The starting design is a 64-residue helical minibinder, modeled against a peptidyl-prolyl cis-trans isomerase from the fish group Protacanthopterygii.

Target sequence: MADAEDEKLPSGWEKRMSRSSSRVYYFNHITNASQWERPVGSGDGSGEPDKVRCSHLLVKHSQSRRPSSWREENITRSKEEALDLIQKYIEQMQSGEEEFEALASQFSDCSSARNGGDLGLFGRGQMQKPFEDASFALKVGDMSGPVFTDSGVHVILRTG

Starting binder sequence: EEEDFPPEELFEIFEALMEIYEDLFGGNERAFDEWLEERFSERMAEVFREMMKRYRERRRRRRR

Structure prediction before any mutation:
């Protein structure tokens, strides 16, 4: 009987059906990441680190708490447009067409763009909750899907 | 004779740090202070905390 193994997924992951291809895929509702491969379990309740190291790319929009950045004094793009940009960047990175650090340096609305989006180490209780939860749910080397905070739409790469 | 950051770079770094503080920490000063200690030496973290204190005092005066 394999339904326990088939249904036991790491934290946040769930099985879904692709509407366009009729293939099973996996979605994480904490990180908003999607993948075709079944995710492998790790660290849930047995090895969560005290701190993680992440980089991010932030796209702000007109509804951001502070709709201004080093790139643009008054950000007017809509939230939907910000999401579309983040989706585009994710696709470019997944295809190998672009590097995370390169896109973050050029297009992130966060000042961490000066360092390729690198935020260094941080623990729980520090960053905005959606960002924190996504960061701690990633495996080293993995990238989130779009993550929404009061500051805008992020994509997060866990590097340590 | 050794310096962690030249004075001109210090101001630029501080401005970037204040933007990160507002954008990612949501005004949680205690959390930001803890993060600074991980990212910078104890000495530099104290320098940035003092600059932040002065910056916040200036903003309160302007908001009157």
């Amino acid at each position: 009987m394999a339904d326990a193994e088939d249904e036991k997924l790491p934290s946040g992951w769930e099985k879904r059906m692709s509407r366009s291809s009729s293939r099973v895929y996996y979605f994480n509702h904490i990180t908003n990441a999607s993948q075709w491969e079944r995710p492998v379990g790790s660290g849930d309740g047995s090895g969560e680190p005290d701190k993680v190291r992440c980089s991010h790319l932030l796209v702000k929009h007109s509804q951001s708490r502070r709709p201004s950045s080093w790139r643009e004094e008054n950000i007017t793009r809509s939230k939907e447009e910000a999401l579309d940009l983040i989706q585009k960047y994710i696709e470019q990175m997944q295809s190998g067409e672009e590097e995370f650090e390169a896109l973050a340096s050029q297009f992130s609305d966060c000042s961490s763009a000066r360092n390729g989006g690198d935020l260094g180490l941080f623990g729980r209780g520090q960053m905005q909750k959606p960002f924190e939860d996504a960061s701690f749910a990633l495996k080293v080397g993995d990238m989130s899907g779009p993550v929404f905070t009061d500051s805008g739409v992020h994509v997060i790469l866990r590097t340590g | 004779e050794e310096e962690d950051f030249p004075p001109e770079e210090l101001f630029e770094i501080f401005e970037a740090l204040m933007e990160i503080y507002e954008d990612l920490f949501g005004g949680n000063e205690r959390a930001f202070d803890e993060w600074l200690e991980e990212r910078f030496s104890e000495r530099m973290a104290e320098v940035f905390r003092e600059m932040m204190k002065r910056y916040r005092e200036r903003r309160r005066r302007r908001r009157r």

The binder's first helix makes most of the contacts. Its Leu24 sits among the target's His56, Leu119, Met127 and Phe131, with a backbone hydrogen bond to Gln128. Next door, binder Asp23 forms salt bridges with the target's Lys60 and Arg66. From the second helix, Trp35 and Arg39 hydrogen-bond to the backbone of target Leu119.

Every structure and effect on binding described here is a computed estimate, untested by experiment. Each round edits the binder and compares the result with the baseline, the best design so far.

## Round 1: E19Q and L24I

When E19Q and L24I are modeled together, the complex is destabilized. Binder Gln19 keeps the hydrogen bond to target Ser111 but gives up Glu19's contact with Arg66. Ile24 still reaches the target's His56 and Met127 and picks up Cys110, but loses Leu119, Phe131 and the backbone bond to Gln128. A poorer fit in this pocket is a plausible cause, though either edit could contribute. Neither is kept.

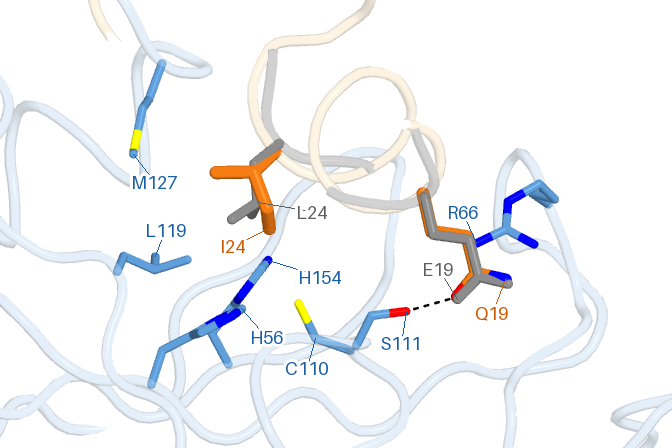
L24I and E19Q near target His56, Arg66, Ser111 and Met127, with old side chains in gray, new ones in orange and target residues in blue. In every panel, a dashed line is a polar contact in that particular model; only those that persist from model to model count as bonds in the text.

## Round 2: E38I

The predicted effect of E38I on binding is negative. Glu38, on the binder's second helix, lies against target Lys51; with isoleucine there, the model cannot place the binder reliably. Losing an acid beside a lysine may matter in this design, but without a dependable structure the cause stays open. The baseline stands.

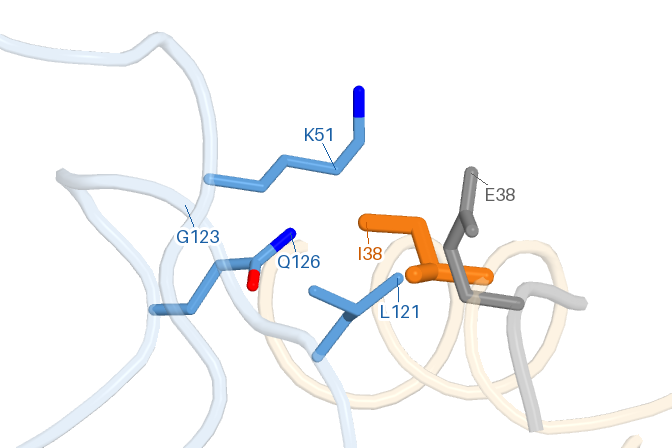
E38I beside target Lys51, Leu121 and Gln126.

## Round 3: D23P and L24A

Let's talk about D23P with L24A. The pair is predicted to hurt binding badly, and no trustworthy pose emerges. Proline cannot replace Asp23's salt bridges to target Lys60 and Arg66, and it tends to disrupt helices. Alanine offers little to fill the pocket that Leu24 occupies. Either loss could explain the result, and both edits are dropped.

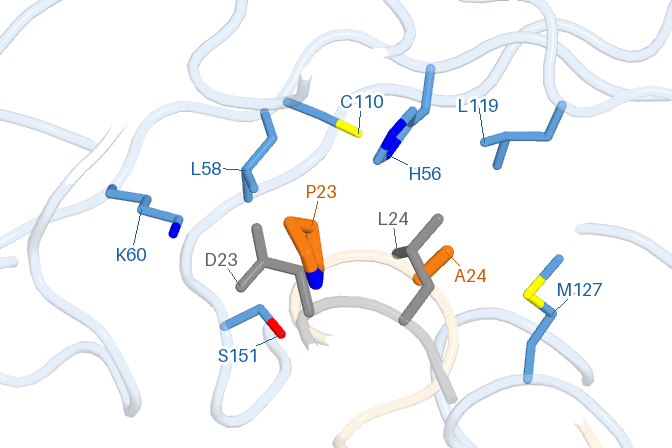
L24A and D23P among target His56, Lys60, Leu119 and Met127.

## Round 4: D23W and R39N

Predicted binding with D23W and R39N worsens sharply, leaving the binder's position uncertain. Tryptophan puts a large neutral ring where Asp23 pairs with positive target side chains, a likely mismatch. Asparagine also shortens the side chain that reaches the backbone of target Leu119. This round cannot separate the two, and the baseline is unchanged.

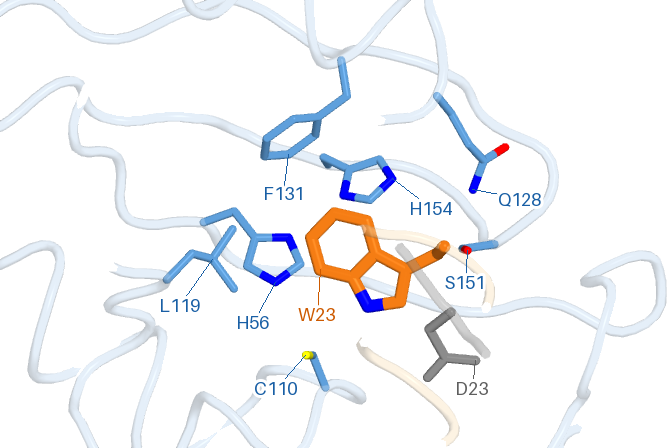
D23W with target His56, Gln128, Phe131 and Ser151.

## Round 5: A16M, E19G and F25M

Modeling A16M, E19G and F25M together stabilizes the complex. Ala16 only grazes the target's Ser111 and Arg114, whereas Met16 rests against Ser111 and makes a backbone hydrogen bond to it. Gly19 gives up glutamate's bond to that serine and its contact with Arg66. Met25 keeps Phe25's contact with target Met127 but leaves Gln126.

Elsewhere, binder Ile20 gains contact with target Leu119 and Trp35 bonds to the backbone of Leu121, while Glu34 loses its bond to Gln126. The binder may be settling more snugly, though no single edit can be credited. All three enter the baseline.

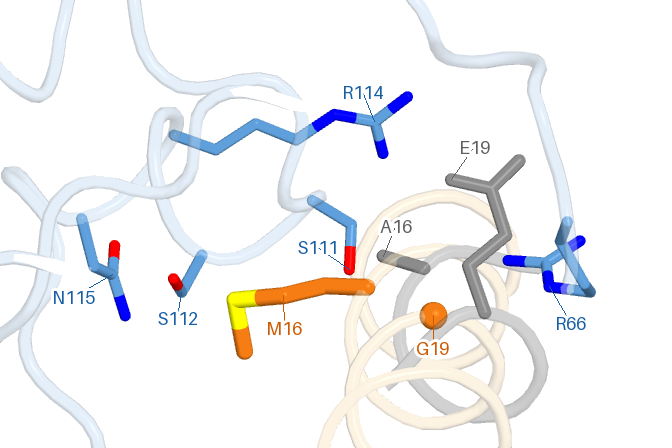
A16M and E19G near target Arg66, Ser111, Arg114 and Asn115.

## Round 6: E12D, E22I and A31V

The combined effect of E12D, E22I and A31V on computed binding is negative. Binder residue 12 only brushes target Arg114 in either form, and residue 31 stays against Gln126. Ile22 keeps the backbone bond to target Arg65 and the contact with Arg66, but cannot make Glu22's salt bridge to Arg65. Binder Trp35 also loses its bond to Leu121. Which change matters is unclear, and none is kept.

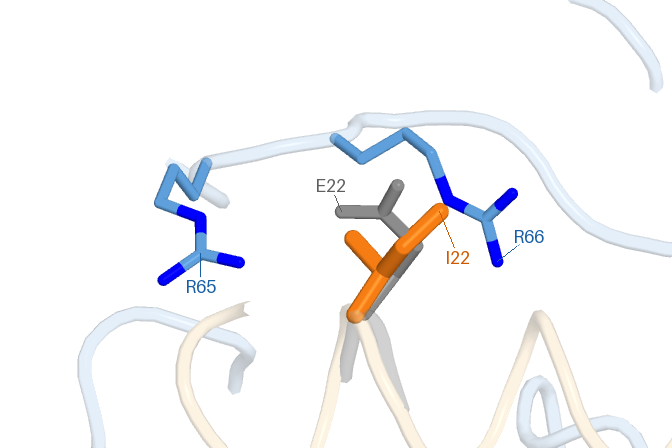
E22I beside target Arg65 and Arg66.

## Round 7: L24D and M25K

Consider L24D with M25K. They are predicted to hurt binding severely, and the model finds no convincing placement. Both binder positions normally hold nonpolar side chains against target Met127. Burying a charge is costly because it must shed water, so aspartate in the largely hydrophobic pocket is a likely problem, and lysine may add to it. Both are discarded.

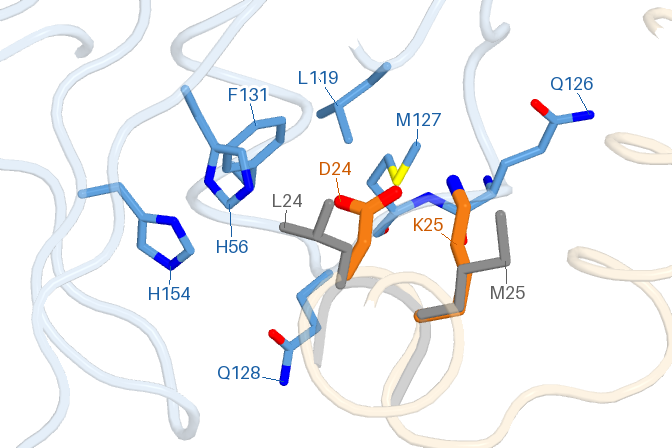
L24D and M25K laid onto the baseline's pose, near target His56, Leu119, Met127 and Phe131.

## Round 8: E22P, L24T and A31V

Modeled binding with E22P, L24T and A31V worsens greatly, without a reliable pose. Proline could distort the binder's first helix where it meets target Arg65 and Arg66, and threonine brings a polar hydroxyl into Leu24's pocket. Valine adds bulk beside target Gln126. The blame cannot be divided, and the baseline stays.

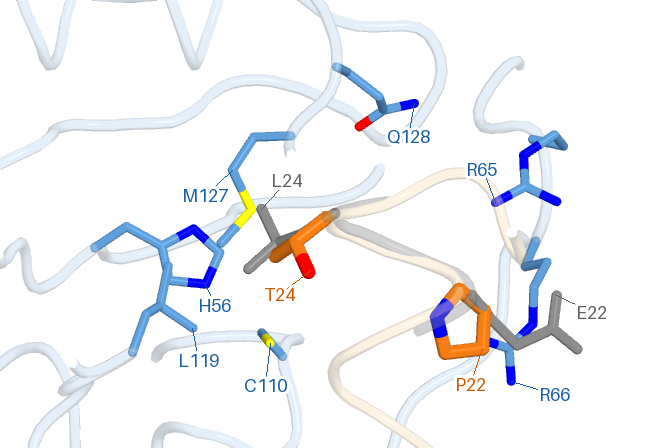
L24T and E22P near target His56, Arg65, Arg66 and Met127.

## Round 9: E15Q, I20F and D23E

With E15Q, I20F and D23E, the modeled complex is destabilized. Binder residue 15 remains peripheral, and Phe20 touches the target's Ser112 and Leu119 just as Ile20 does. Glu23 preserves the salt bridges to Lys60 and Arg66 and even adds a hydrogen bond to Ser151.

However, binder Met16 no longer rests against target Ser111, and Trp35 loses its bond to Leu121. The larger side chains may shift the binder, so that a local gain costs contacts elsewhere. These edits are set aside.

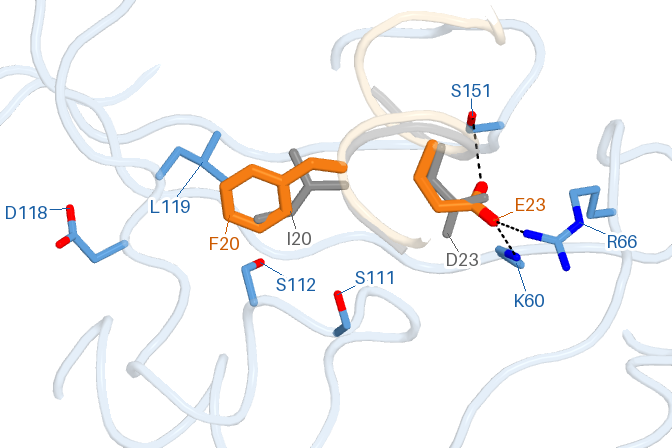
D23E and I20F with target Lys60, Arg66, Ser112, Leu119 and Ser151.

## Round 10: R39K

The expected effect of R39K on binding is neutral. Binder Arg39 hydrogen-bonds to the backbone of target Leu119, while lysine only skims Leu119 and Gly120. Binder Ile20 also loses contact with Ser112. The arginine's bond therefore seems to contribute little, but with no gain, Arg39 stays.

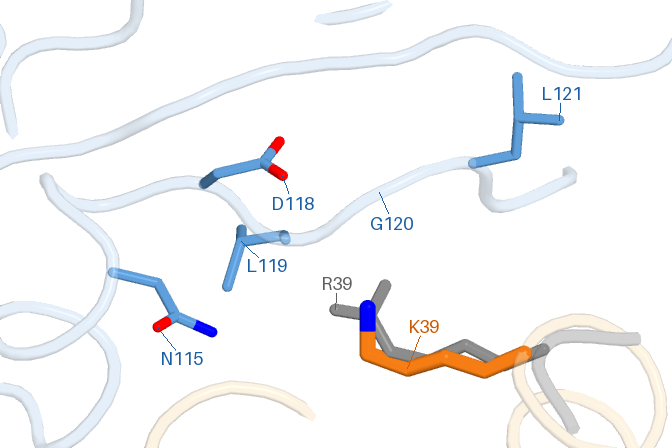
R39K beside target Leu119, Gly120 and Leu121.

## Round 11: E22L and E38I

Let's look at E22L with E38I. Together they are predicted to help binding. Leu22 stays against target Arg66 but loses Glu22's salt bridge and backbone bond to Arg65. Ile38 gives up the salt bridge that Glu38 makes with target Lys51 in this baseline, yet still touches that lysine and now reaches Leu121.

Exposed salt bridges often contribute little, and nonpolar contact may repay their loss. E38I alone fared worse in round 2, so its value seems to depend on the surrounding sequence, or Leu22 may supply the gain. Both edits join the baseline.

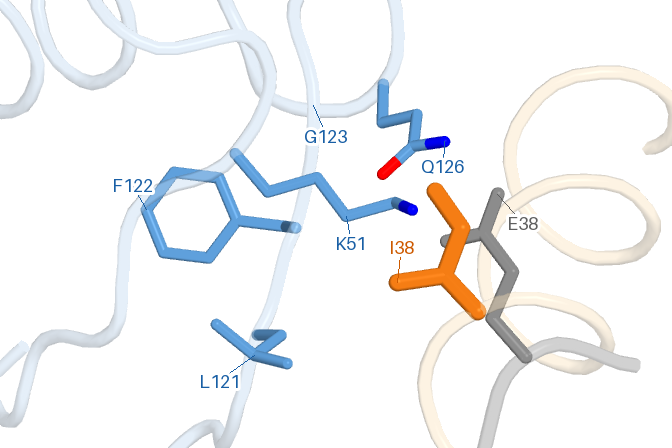
E38I with target Lys51, Leu121 and Phe122.

## Round 12: R39N

Predicted binding with R39N improves. In the current baseline, binder Arg39 simply leans on target Leu119. Asn39 instead sits against Gly120 and hydrogen-bonds to the backbone of Leu121, although binder Trp35 loses a contact with Phe122. A short amide appears to suit this stretch of backbone better than a long, flexible cation.

The edit stands alone, so it earns the credit and is carried forward. It also points to D23W as the likelier problem in round 4, albeit on a different baseline.

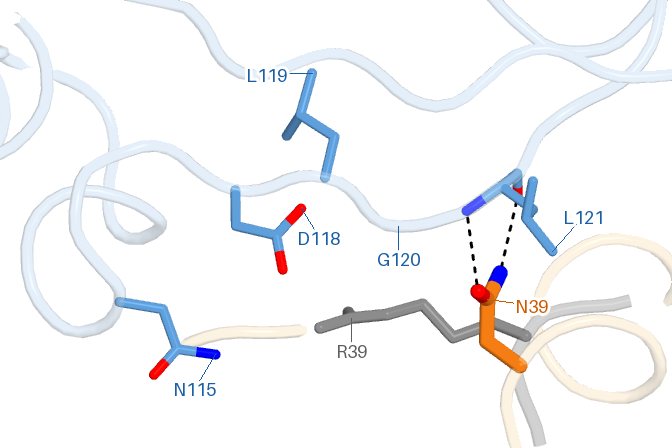
R39N beside target Leu119, Gly120 and Leu121.

## Round 13: A31G and Y55W

When A31G and Y55W are modeled, the complex is essentially unaffected. Gly31 largely gives up alanine's contact with target Gln126, while binder Asn28 gains hydrogen bonds to the backbone of Gly125 and Gln126. Binder Trp35 regains Phe122, but Met16 loses Asn115 and Ile20 loses its backbone bond to Ser111. Residue 55, on the binder's third helix, has no lasting target contact either way. Gains and losses may cancel, and the baseline is retained.

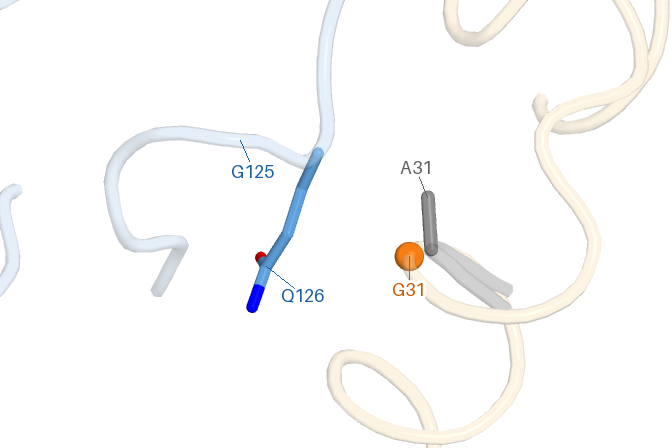
A31G next to target Gly125 and Gln126.

## Round 14: L22W

The effect of L22W on modeled binding is neutral. Tryptophan lies against target Arg66 as leucine does, but the backbone bond to Arg65, present again in this baseline, disappears. So does binder Ile20's bond to Ser111. This position seems to have room for bulk without rewarding it, and Leu22 stays.

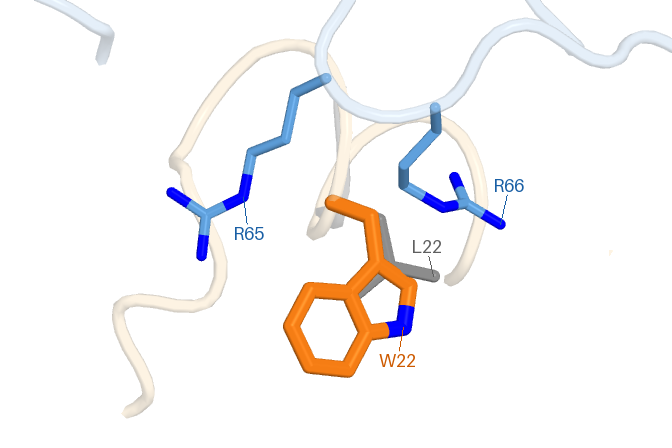
L22W beside target Arg65 and Arg66.

## Round 15: G19V and A31V

Now take G19V with A31V. They are predicted to hurt binding heavily, with no dependable pose. Binder Gly19 lies close to the target's Arg66 and Ser111, and Ala31 rests on Gln126. Val31 still allowed a pose in round 6, so suspicion falls on Val19. Glutamate and glutamine both fitted there earlier, which suggests that branching near the backbone, or the binder's changed fit, matters more than size. Neither edit is kept.

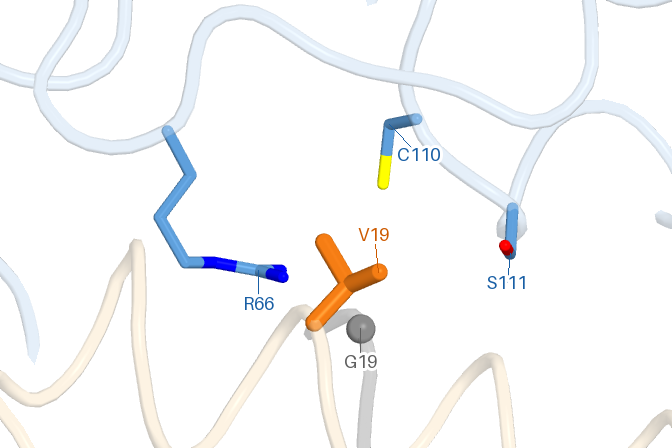
G19V near target Arg66, Cys110 and Ser111.

## Round 16: A31G, E34R and R56K

Computed binding with A31G, E34R and R56K holds. Gly31 again loosens contact with target Gln126, and binder Asn28 again bonds to the backbone of Gly125 and Gln126. Arg34 lies against Gln126 more fully than Glu34 does, but brings its positive charge near target Lys51, possibly offsetting the gain. Binder residue 56 has no consistent target contact. The baseline is unchanged.

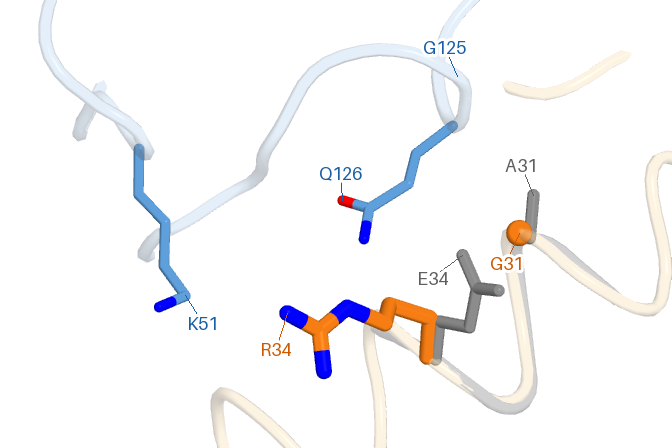
A31G and E34R with target Lys51, Gly125 and Gln126.

## Round 17: I13L, L24V and E34R

Modeling I13L, L24V and E34R leaves the complex about as stable as before. Val24 loses target His56 but keeps Leu119, Met127, Phe131 and the backbone bond to Gln128, most of which Ile24 lost in round 1. Preserving these contacts may matter more than having leucine itself.

Binder Leu13 just reaches target Arg114, Arg34 rests on Gln126, and Ala31 gains a backbone bond to Gln126, while Met16 loses Asn115. These changes could mask a cost from valine. None of the edits is adopted.

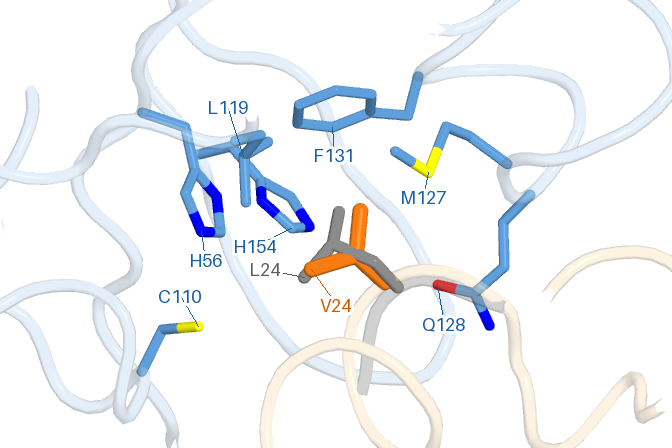
L24V among target His56, Leu119, Met127, Gln128 and Phe131.

## What this target wants from a binder

The best design is the baseline from round 12, carrying A16M, E19G, E22L, F25M, E38I and R39N. Its interface is modeled with confidence, and it is predicted to bind far better than the start.

Final binder sequence: EEEDFPPEELFEIFEMLMGIYLDLMGGNERAFDEWLEINFSERMAEVFREMMKRYRERRRRRRR

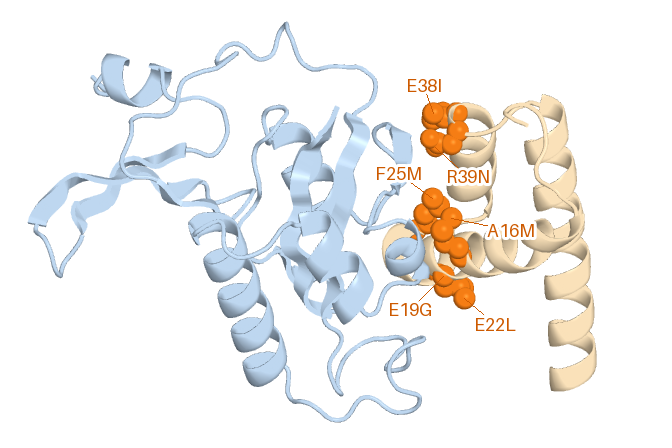
The whole final complex, with the target in pale blue, the binder in pale orange and side chains that differ from the start as orange spheres.

The predictions favor a core of two binder residues: an aspartate at 23 facing target Lys60 and Arg66, and a compact hydrophobic side chain at 24 among His56, Leu119, Met127 and Phe131. Leucine serves at 24, and valine is tolerated in the one combination tried.

Around that core, they favor nonpolar contacts: binder Met16 and Ile20 along the target's Ser111 to Leu119 stretch, Leu22 on Arg66, Met25 on Met127, and Ile38 against Lys51 and Leu121. The edits among these, like Gly19, succeed only as parts of groups. Binder Glu12 adds a salt bridge to target Arg114, and Trp35 and Asn39 bond to the target backbone at Leu119 and Leu121, with the short amide at 39 the only isolated gain.

The combinations predicted to fare worst suggest what to avoid: proline at binder positions 22 or 23, a bulky neutral residue at 23, a tiny, polar or charged residue at 24, and valine at 19. Small residues are the safer choice at 31, and the edits tried on the third helix show no predicted benefit.